# Notebook: nanobody variants against a phage tail terminator

The target is a tail terminator from an unclassified member of the Caudoviricetes, the tailed phages. Proteins of this family cap the phage tail once it reaches full length.

Target sequence: MAPRLKLQELLETILGSSEVYFQPGAQVTMDYPAIVYNVDGLDTEWADNLAYKQDVEYQVVVIHRDPDNEVWREVGRLPKSSLQRTQVVGNLNHYYFNISF

The binder is a nanobody, a single antibody domain that usually meets its target through three loops, CDR1, CDR2 and CDR3. Residues are numbered sequentially along each chain as shown.

Starting nanobody: QVQLVESGGGSVQAGGSLRLSCAASGQTSRILYMGWFRQAPGKEREGVAALFTFLEITYYADSVKGRFTVSLDNAKNTVYLQMNSLKPEDTALYYCAAATRVIESQLEVSNYDYWGQGTQVTVSA

In silico complex, binder last:
């Protein structure tokens, strides 16, 4: 399975729904809570056996009406996950993470 | 609805090795962590080793580091515990466990939702 599709499955599992969107277009209608994620960088790692490992850096945004939701806390507990900032847009809480995957 | 079945337990002399297996079935795509726990008679169940299934990141109790290795075969939904340099103190009933949510303390019993029935490991002096 492609690494992005593994991340897709992981985020859907944490959210408990299919409202997980990779680089959505402007016309996508979302129900909330939702997760939106985008490619934000690429990290290449070299190994002794000449194989190298590439981790993609994703911006992952948890969007939720309830400020006391568990979803952003679970995303924050993921390996190689770092909360970058939070923002309120309308009445929706946005939690921005950087996740290497 | 995750079912876990352990196998591979047995008796071995100190210094020996055993390999435990835990086959998962049911809603296995929801599993985020798989772990091995053990309980000796008269003691509390304790975490031994665990892994985060999506990246195969591993966690070990200090008492088993360097001797035990946890690994995953995704194709078979099976986690293994390779136990080397076994000591009489490793004698216990070994349990496989699974968690379907992201957890902070990967070796903490209370964080695991699904459990196998256990397989006995006995290490004689």
């Amino acid at each position: 399975m492609a690494p992005r599709l593994k991340l897709q499955e992981l985020l859907e599992t944490i959210l408990g729904s299919s409202e997980v969107y990779f680089q959505p277009g402007a016309q996508v209608t979302m129900d909330y809570p939702a997760i939106v994620y985008n490619v934000d960088g690429l990290d290449t790692e070299w190994a002794d056996n000449l194989a190298y490992k590439q981790d993609v850096e994703y911006q992952v945004v948890v969007i939720h009406r309830d400020p006391d939701n568990e979803v952003w806390r679970e995303v924050g507990r993921l390996p190689k996950s770092s909360l970058q900032r939070t923002q309120v847009v309308g009445n929706l809480n946005h939690y921005y993470f950087n996740i290497s995957f | 609805q995750v079912q876990l079945v352990e196998s591979g337990g047995g008796s071995v002399q100190a210094g020996g090795s055993l390999r435990l297996s835990c086959a998962a079935s049911g809603q296995t795509s929801r599993i985020l962590y798989m772990g091995w726990f053990r309980q000796a008679p008269g003691k509390e169940r304790e975490g031994v080793a665990a892994l985060f299934t999506f990246l195969e990141i591993t966690y070990y109790a200090d008492s088993v580091k360097g001797r035990f290795t946890v690994s995953l075969d995704n194709a078979k939904n099976t986690v293994y515990l390779q136990m080397n340099s076994l000591k009489p103190e490793d004698t216990a009933l070994y349990y496989c466990a699974a968690a379907t949510r992201v957890i902070e303390s990967q070796l903490e019993v209370s964080n695991y939702d699904y459990w196998g029935q256990g397989t006995q490991v006995t290490v004689s002096a």

Every structure and every outcome here is computed; nobody has made these proteins or measured their binding. The starting design has no pose reliable enough to read contacts from, so how it sits on the target is unknown. Its loops do show their chemistry: CDR2 is rich in greasy and aromatic side chains, while CDR3 mixes charged and hydrophobic ones.

## Leu32Trp with Ile57Lys

This variant changes CDR1 and CDR2 together: Leu32Trp adds a bulky aromatic, and Ile57Lys replaces a greasy side chain with a charged one. The pair is predicted to impair binding, so the starting design remains the best design so far. Neither version gives a dependable pose. Added bulk or a buried charge could each be to blame, but the two effects cannot be separated here.

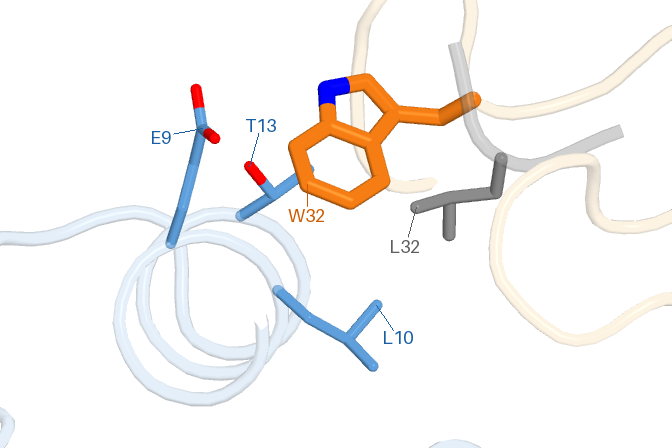
Leu32Trp in close-up, with the old side chain gray, the new one orange, and target residues Glu9, Leu10 and Thr13 blue. Each close-up shows one of several predicted models, with close polar atoms joined by dashes; the text goes by what most predictions agree on, which may be fewer bonds.

## Phe54Gly

Phe54, in CDR2, loses its whole side chain in this variant. The substitution is predicted to impair binding and is not kept. With no trustworthy placement before or after, no contact can be named as lost. The likely cost is the large hydrophobic surface that phenylalanine offers and glycine lacks.

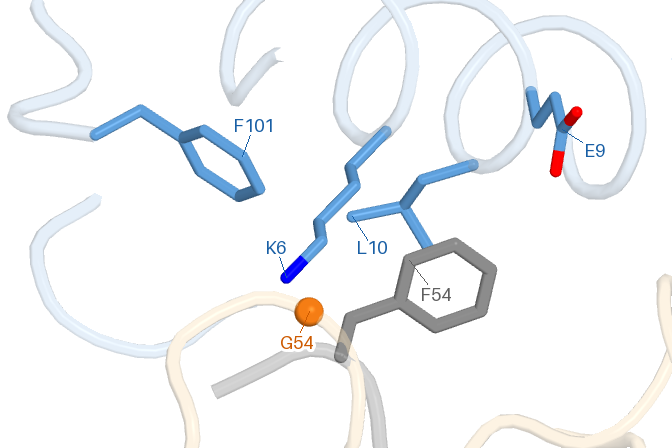
Phe54Gly, shown with target residues Lys6, Glu9, Leu10 and Phe101.

## Tyr59Met

Tyr59 lies near the end of CDR2. Methionine there keeps some greasy bulk but gives up both the aromatic ring and the hydroxyl. Binding is predicted to be impaired, and the starting design stands. The contacts are unresolved in both versions, so the loss of tyrosine's mixed aromatic and polar character is only a possible reason.

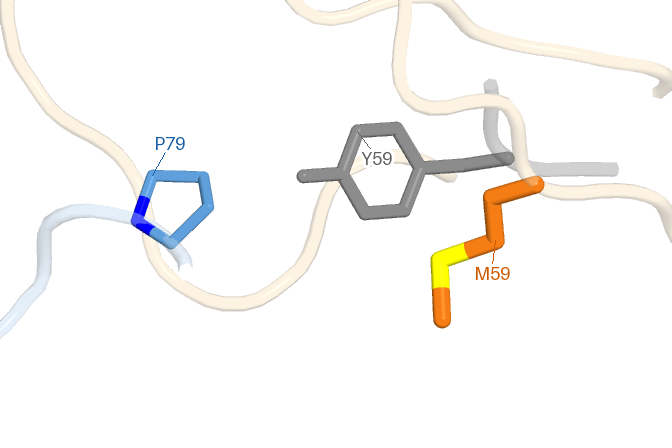
Tyr59Met, shown with target residue Pro79.

## Phe52Val with Phe54Trp

Two CDR2 aromatics change at once: Phe52Val shrinks one, and Phe54Trp enlarges the other. Together they are predicted to impair binding, and neither is carried forward. No reliable pose shows where either side chain goes. Redistributing the bulk may upset the loop's fit, but this variant alone cannot say which substitution matters.

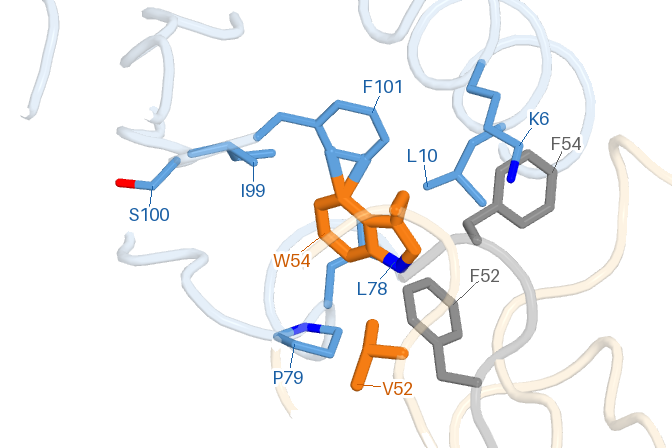
Phe52Val and Phe54Trp, shown with target residues Lys6, Leu10, Leu78, Pro79, Ile99, Ser100 and Phe101.

## Phe54Trp

Here the tryptophan at position 54 is tried without the change at 52. It too is predicted to impair binding, and the best design so far is unchanged. Phe54Trp is therefore unfavorable by itself, while the part played by Phe52Val in the pair stays open. Tryptophan is still aromatic and greasy, so its extra size is the likelier problem, though no readable contacts confirm it.

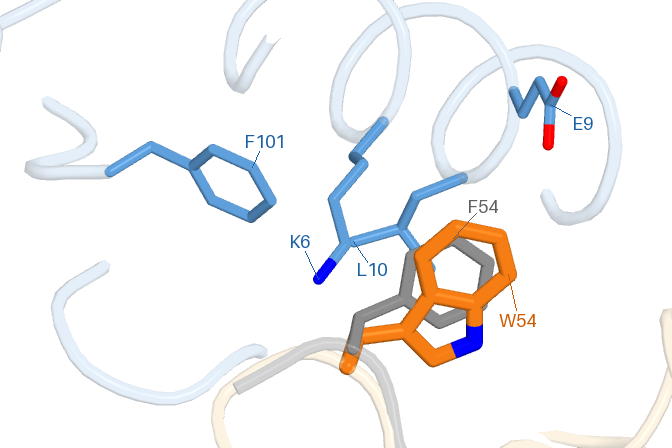
Phe54Trp, shown with target residues Lys6, Glu9, Leu10 and Phe101.

## Phe54Val

Valine at position 54 is hydrophobic like phenylalanine, but smaller and without a ring. The substitution is predicted to leave binding about where it was, so Phe54 is retained. Neither structure can be trusted for contacts. One inference is that a modest greasy side chain can serve here, whereas none at all, as in Phe54Gly, cannot.

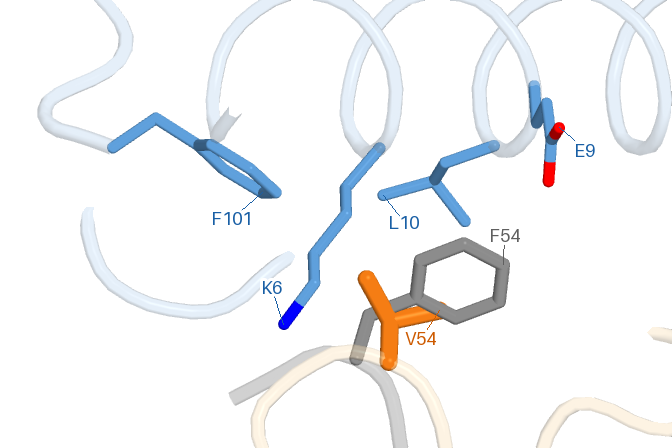
Phe54Val, shown with target residues Lys6, Glu9, Leu10 and Phe101.

## Phe52Trp

At position 52, the larger ring system of tryptophan replaces phenylalanine. This variant is predicted to impair binding, and Phe52 stays. The modelled placement is again too uncertain to interpret. Both side chains are aromatic, so excess size is a reasonable suspicion, but no more than that.

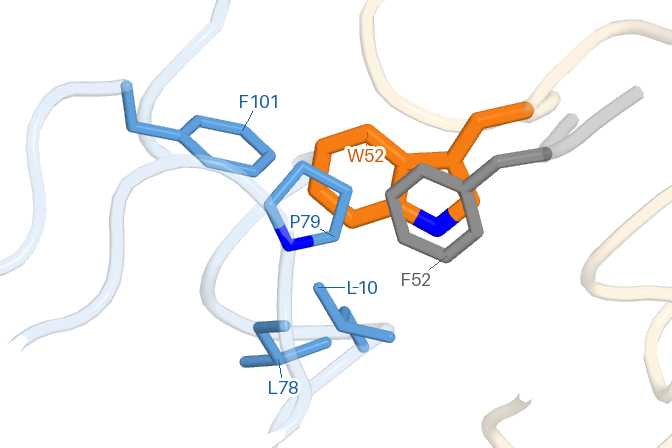
Phe52Trp, shown with target residues Leu10, Leu78, Pro79 and Phe101.

## Arg30Tyr with Ile57Asp

In CDR1, Arg30Tyr swaps a positive charge for an aromatic ring; in CDR2, Ile57Asp puts a negative charge where a greasy side chain was. The combination is predicted to impair binding and is set aside. Losing one charge and adding an opposite one shifts the binder's electrostatics, which may hurt. Without a firm pose or single variants, the cause remains shared.

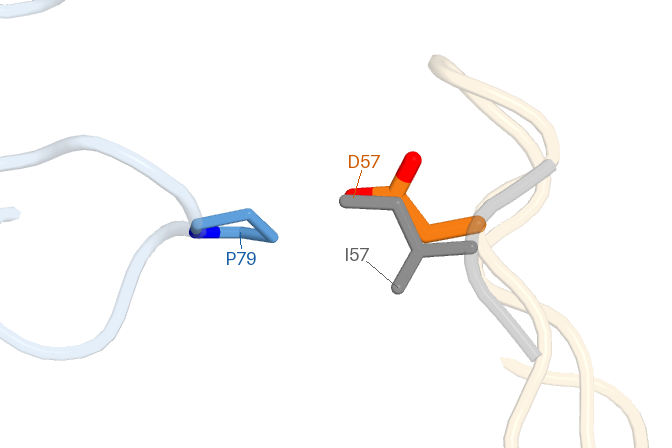
Ile57Asp, shown with target residue Pro79.

## Thr100Ser with Val102Leu

Both substitutions are in CDR3 and both are conservative: Thr100Ser removes a methyl group, and Val102Leu lengthens a hydrophobic side chain. Even so, the pair is predicted to impair binding, and the starting loop is kept. A small change of shape may be enough to matter, but the unresolved contacts do not explain the result or assign it to either residue.

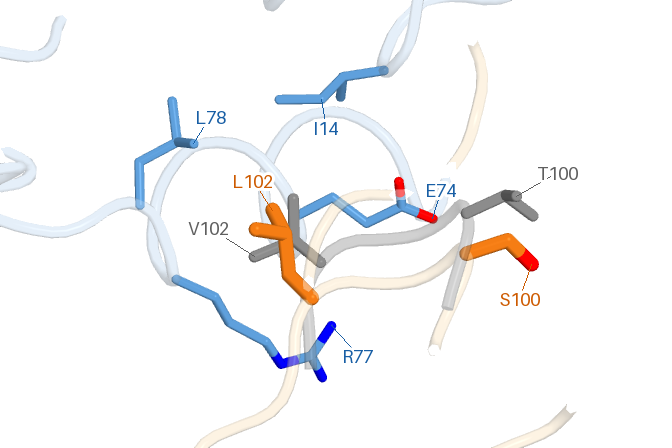
Thr100Ser and Val102Leu, shown with target residues Ile14, Glu74, Arg77 and Leu78.

## Phe54His with Leu55Ile

These neighbors sit in CDR2. Phe54His exchanges a greasy ring for a more polar one, while Leu55Ile only rearranges a hydrophobic side chain. The variant is predicted to impair binding, so neither change is adopted. The added polarity at 54 is the larger chemical shift and may be the cause, but no dependable contacts separate the two.

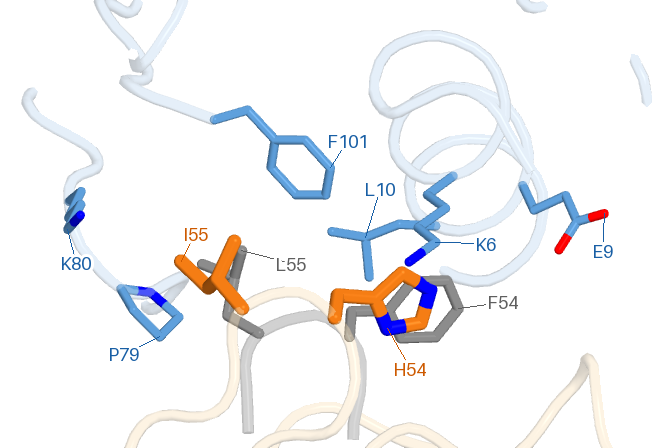
Phe54His and Leu55Ile, shown with target residues Lys6, Glu9, Leu10, Pro79, Lys80 and Phe101.

## Leu55Gln with Glu104Tyr

Leu55Gln makes a CDR2 position polar, and Glu104Tyr trades a negative charge in CDR3 for an aromatic side chain. Together they are predicted to improve binding, and both are carried forward as the best design so far. Contacts can now be read: Gln55 lies against target Phe101, and Tyr104 against target Arg77. Tyrosine offers a broad surface to the long arginine side chain, which may help, though the two gains come as a pair.

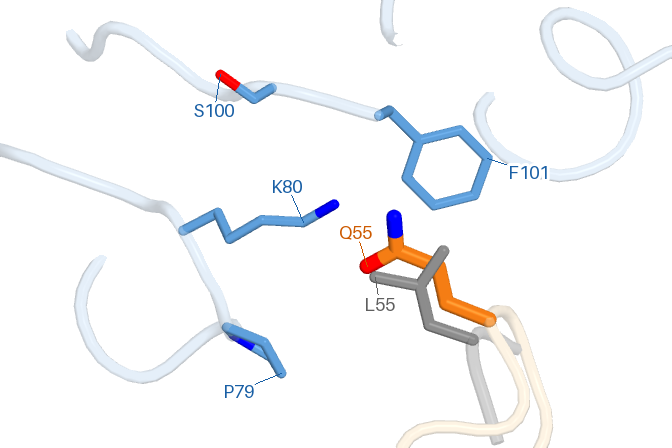
Leu55Gln, shown with target residues Pro79, Lys80, Ser100 and Phe101.

## Tyr59Thr

Threonine keeps a hydroxyl at position 59 but loses the ring and much of the size. The substitution is predicted to impair binding, and Tyr59 remains. Tyrosine only grazes target Pro79, and threonine loses even that. Phe54 gains contact with target Lys6, evidently not enough to compensate. The lost aromatic surface is a plausible reason, if a modest one.

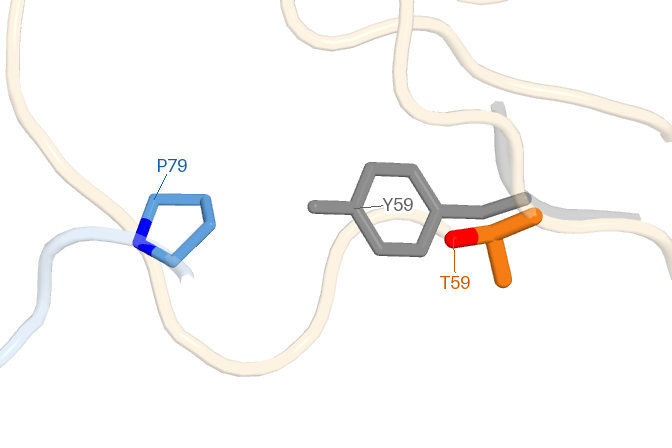
Tyr59Thr, shown with target residue Pro79.

## Phe54Val with Ile57Thr

This variant trims two greasy CDR2 side chains, Phe54Val and Ile57Thr. It is predicted to impair binding severely, and both originals stay. In the best design so far, Phe54 rests on target Glu9 and Leu10, and Ile57 on target Pro79; in the variant no reliable pose survives. Reduced hydrophobic surface probably contributes. Phe54Val was neutral alone, but in the starting design, so Ile57Thr cannot simply be blamed.

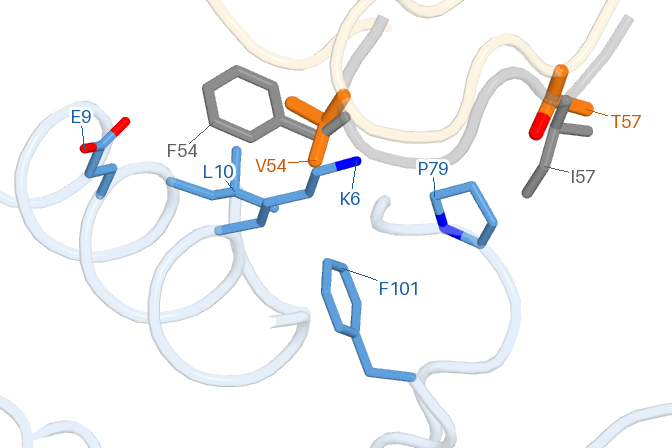
Phe54Val and Ile57Thr, shown with target residues Lys6, Glu9, Leu10, Pro79 and Phe101.

## Arg101Tyr with Val102His

Both edits fall in the middle of CDR3: Arg101Tyr removes a positive charge, and Val102His replaces a compact greasy side chain with a polar ring. Binding is predicted to be strongly impaired, and the pair is rejected. Beforehand, Arg101 forms a salt bridge with target Glu74, while Val102 nestles among target Ile14, Glu74, Arg77 and Leu78 and its backbone hydrogen-bonds to Arg77. The variant has no dependable pose. Tyrosine cannot replace the lost charge pairing, but the share due to histidine is unknown.

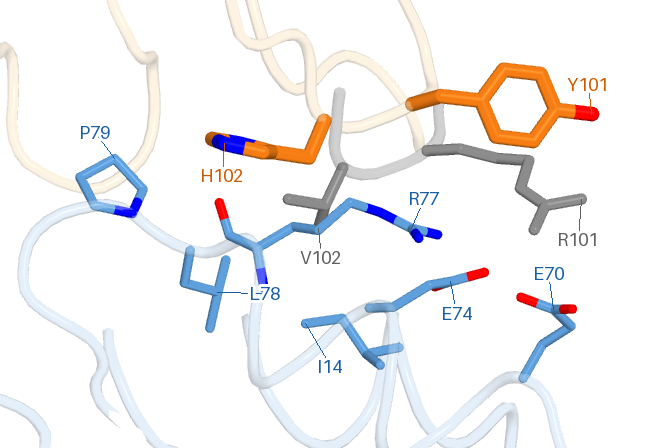
Arg101Tyr and Val102His, shown with target residues Ile14, Glu70, Glu74, Arg77, Leu78 and Pro79.

## Leu32Ile

Leucine and isoleucine are equally greasy and differ only in branching. At position 32 in CDR1, this substitution is predicted to improve binding, and Ile32 joins the best design so far. Leu32 makes only slight contact with target Leu10 and Thr13; Ile32 sits firmly against both. The backbone of Val102 also gains a hydrogen bond to target Glu74. A better match of shape is the likely benefit.

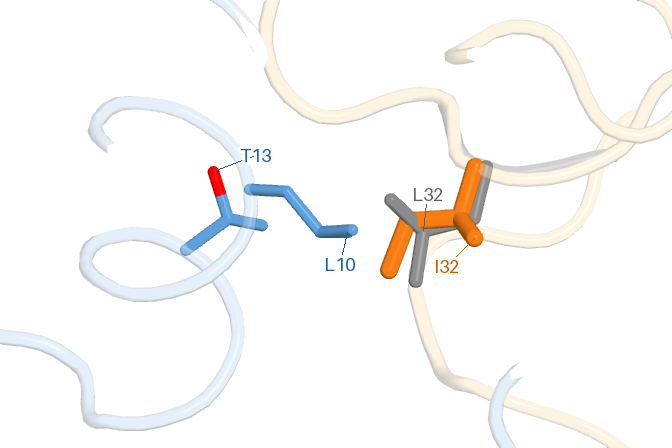
Leu32Ile, shown with target residues Leu10 and Thr13.

## Tyr59Phe

This is the most sparing change at position 59: the ring stays and only the hydroxyl goes. It is still predicted to impair binding, so Tyr59 is kept. The light touch on target Pro79 is no longer steady. Since threonine, with a hydroxyl but no ring, also fares worse, tyrosine's combination of the two may be what counts, though such a faint contact explains little.

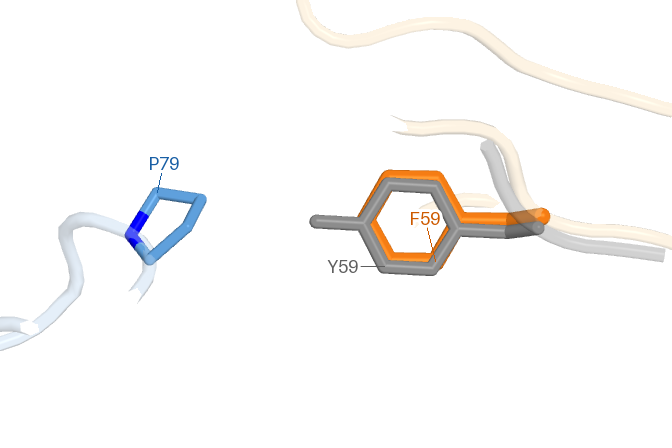
Tyr59Phe, shown with target residue Pro79.

## Ile103Pro

Proline replaces a flexible greasy side chain in CDR3 with a rigid ring. The substitution is predicted to improve binding by a large margin, and it is carried forward. Ile103 has only a weak contact with target Arg77, whereas the backbone of Pro103 hydrogen-bonds to it. Nearby, Tyr104 gains a hydrogen bond to Arg77, and Arg101 now also lies against Glu74. Proline's stiffness may help hold the loop in a favorable shape.

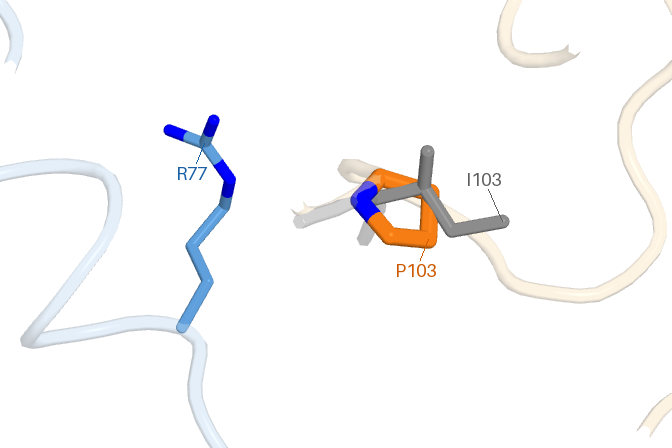
Ile103Pro, shown with target residue Arg77.

## Phe52Tyr with Tyr59Leu

In CDR2, Phe52Tyr adds a hydroxyl to one ring, and Tyr59Leu removes the other ring entirely. The pair is predicted to impair binding, and neither change is kept. Tyr52 covers the same target residues as Phe52, namely Leu10, Leu78 and Pro79. Leu59 loses the slight contact with Pro79, and Tyr104 loses its hydrogen bond to Arg77. These losses fit the result, but do not show which substitution causes it.

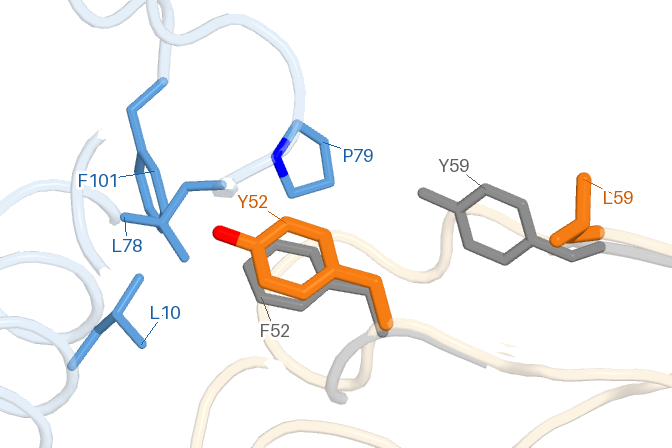
Phe52Tyr and Tyr59Leu, shown with target residues Leu10, Leu78, Pro79 and Phe101.

## The final design

The overall best is the Ile103Pro variant, which carries Leu32Ile, Leu55Gln, Ile103Pro and Glu104Tyr. It is predicted to bind far better than the starting design, and its modelled interface is one that can be read with confidence.

Final nanobody: QVQLVESGGGSVQAGGSLRLSCAASGQTSRIIYMGWFRQAPGKEREGVAALFTFQEITYYADSVKGRFTVSLDNAKNTVYLQMNSLKPEDTALYYCAAATRVPYSQLEVSNYDYWGQGTQVTVSA

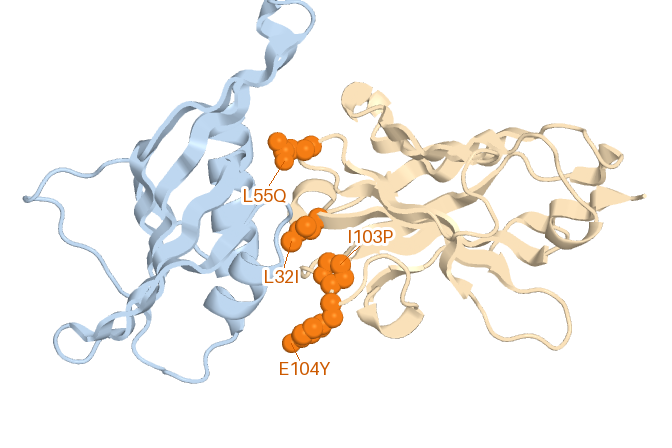
The whole final complex, with the target pale blue, the binder pale orange, and the side chains that differ from the start as orange spheres.

## What this target wants from a binder

The predictions favor a greasy CDR2 surface beside a CDR3 that pairs charge with close packing. In CDR2, Phe52 covers target Leu10, Leu78 and Pro79, and Phe54 reaches Lys6, Glu9, Leu10 and Phe101. Phenylalanine is the safest choice at both. Tryptophan is unfavorable at either position, as is glycine at 54; valine at 54 is neutral in the starting design but part of a severe loss alongside Ile57Thr. Ile57 rests on Pro79, and lysine, aspartate and threonine there all appear in losing pairs, so a hydrophobic side chain looks prudent, though none was tested alone.

Tyr59 is best left as it is: every replacement tried accompanies weaker predicted binding, even though its contact is slight. At position 55, glutamine against Phe101 is favored, with the caution that it arrived together with Tyr104.

In CDR1, a compact, branched isoleucine at position 32 suits Leu10 and Thr13. In CDR3, the model favors a positive charge at 101 to pair with Glu74, a small hydrophobic residue at 102 among Ile14, Glu74, Arg77 and Leu78, proline at 103, and tyrosine at 104 against Arg77. The evidence for 101 and 102 comes only from paired changes. What to avoid, then, is oversized aromatics in CDR2, charge at position 57, and disturbance of the Arg101 and Val102 pair that meets Glu74 and Arg77.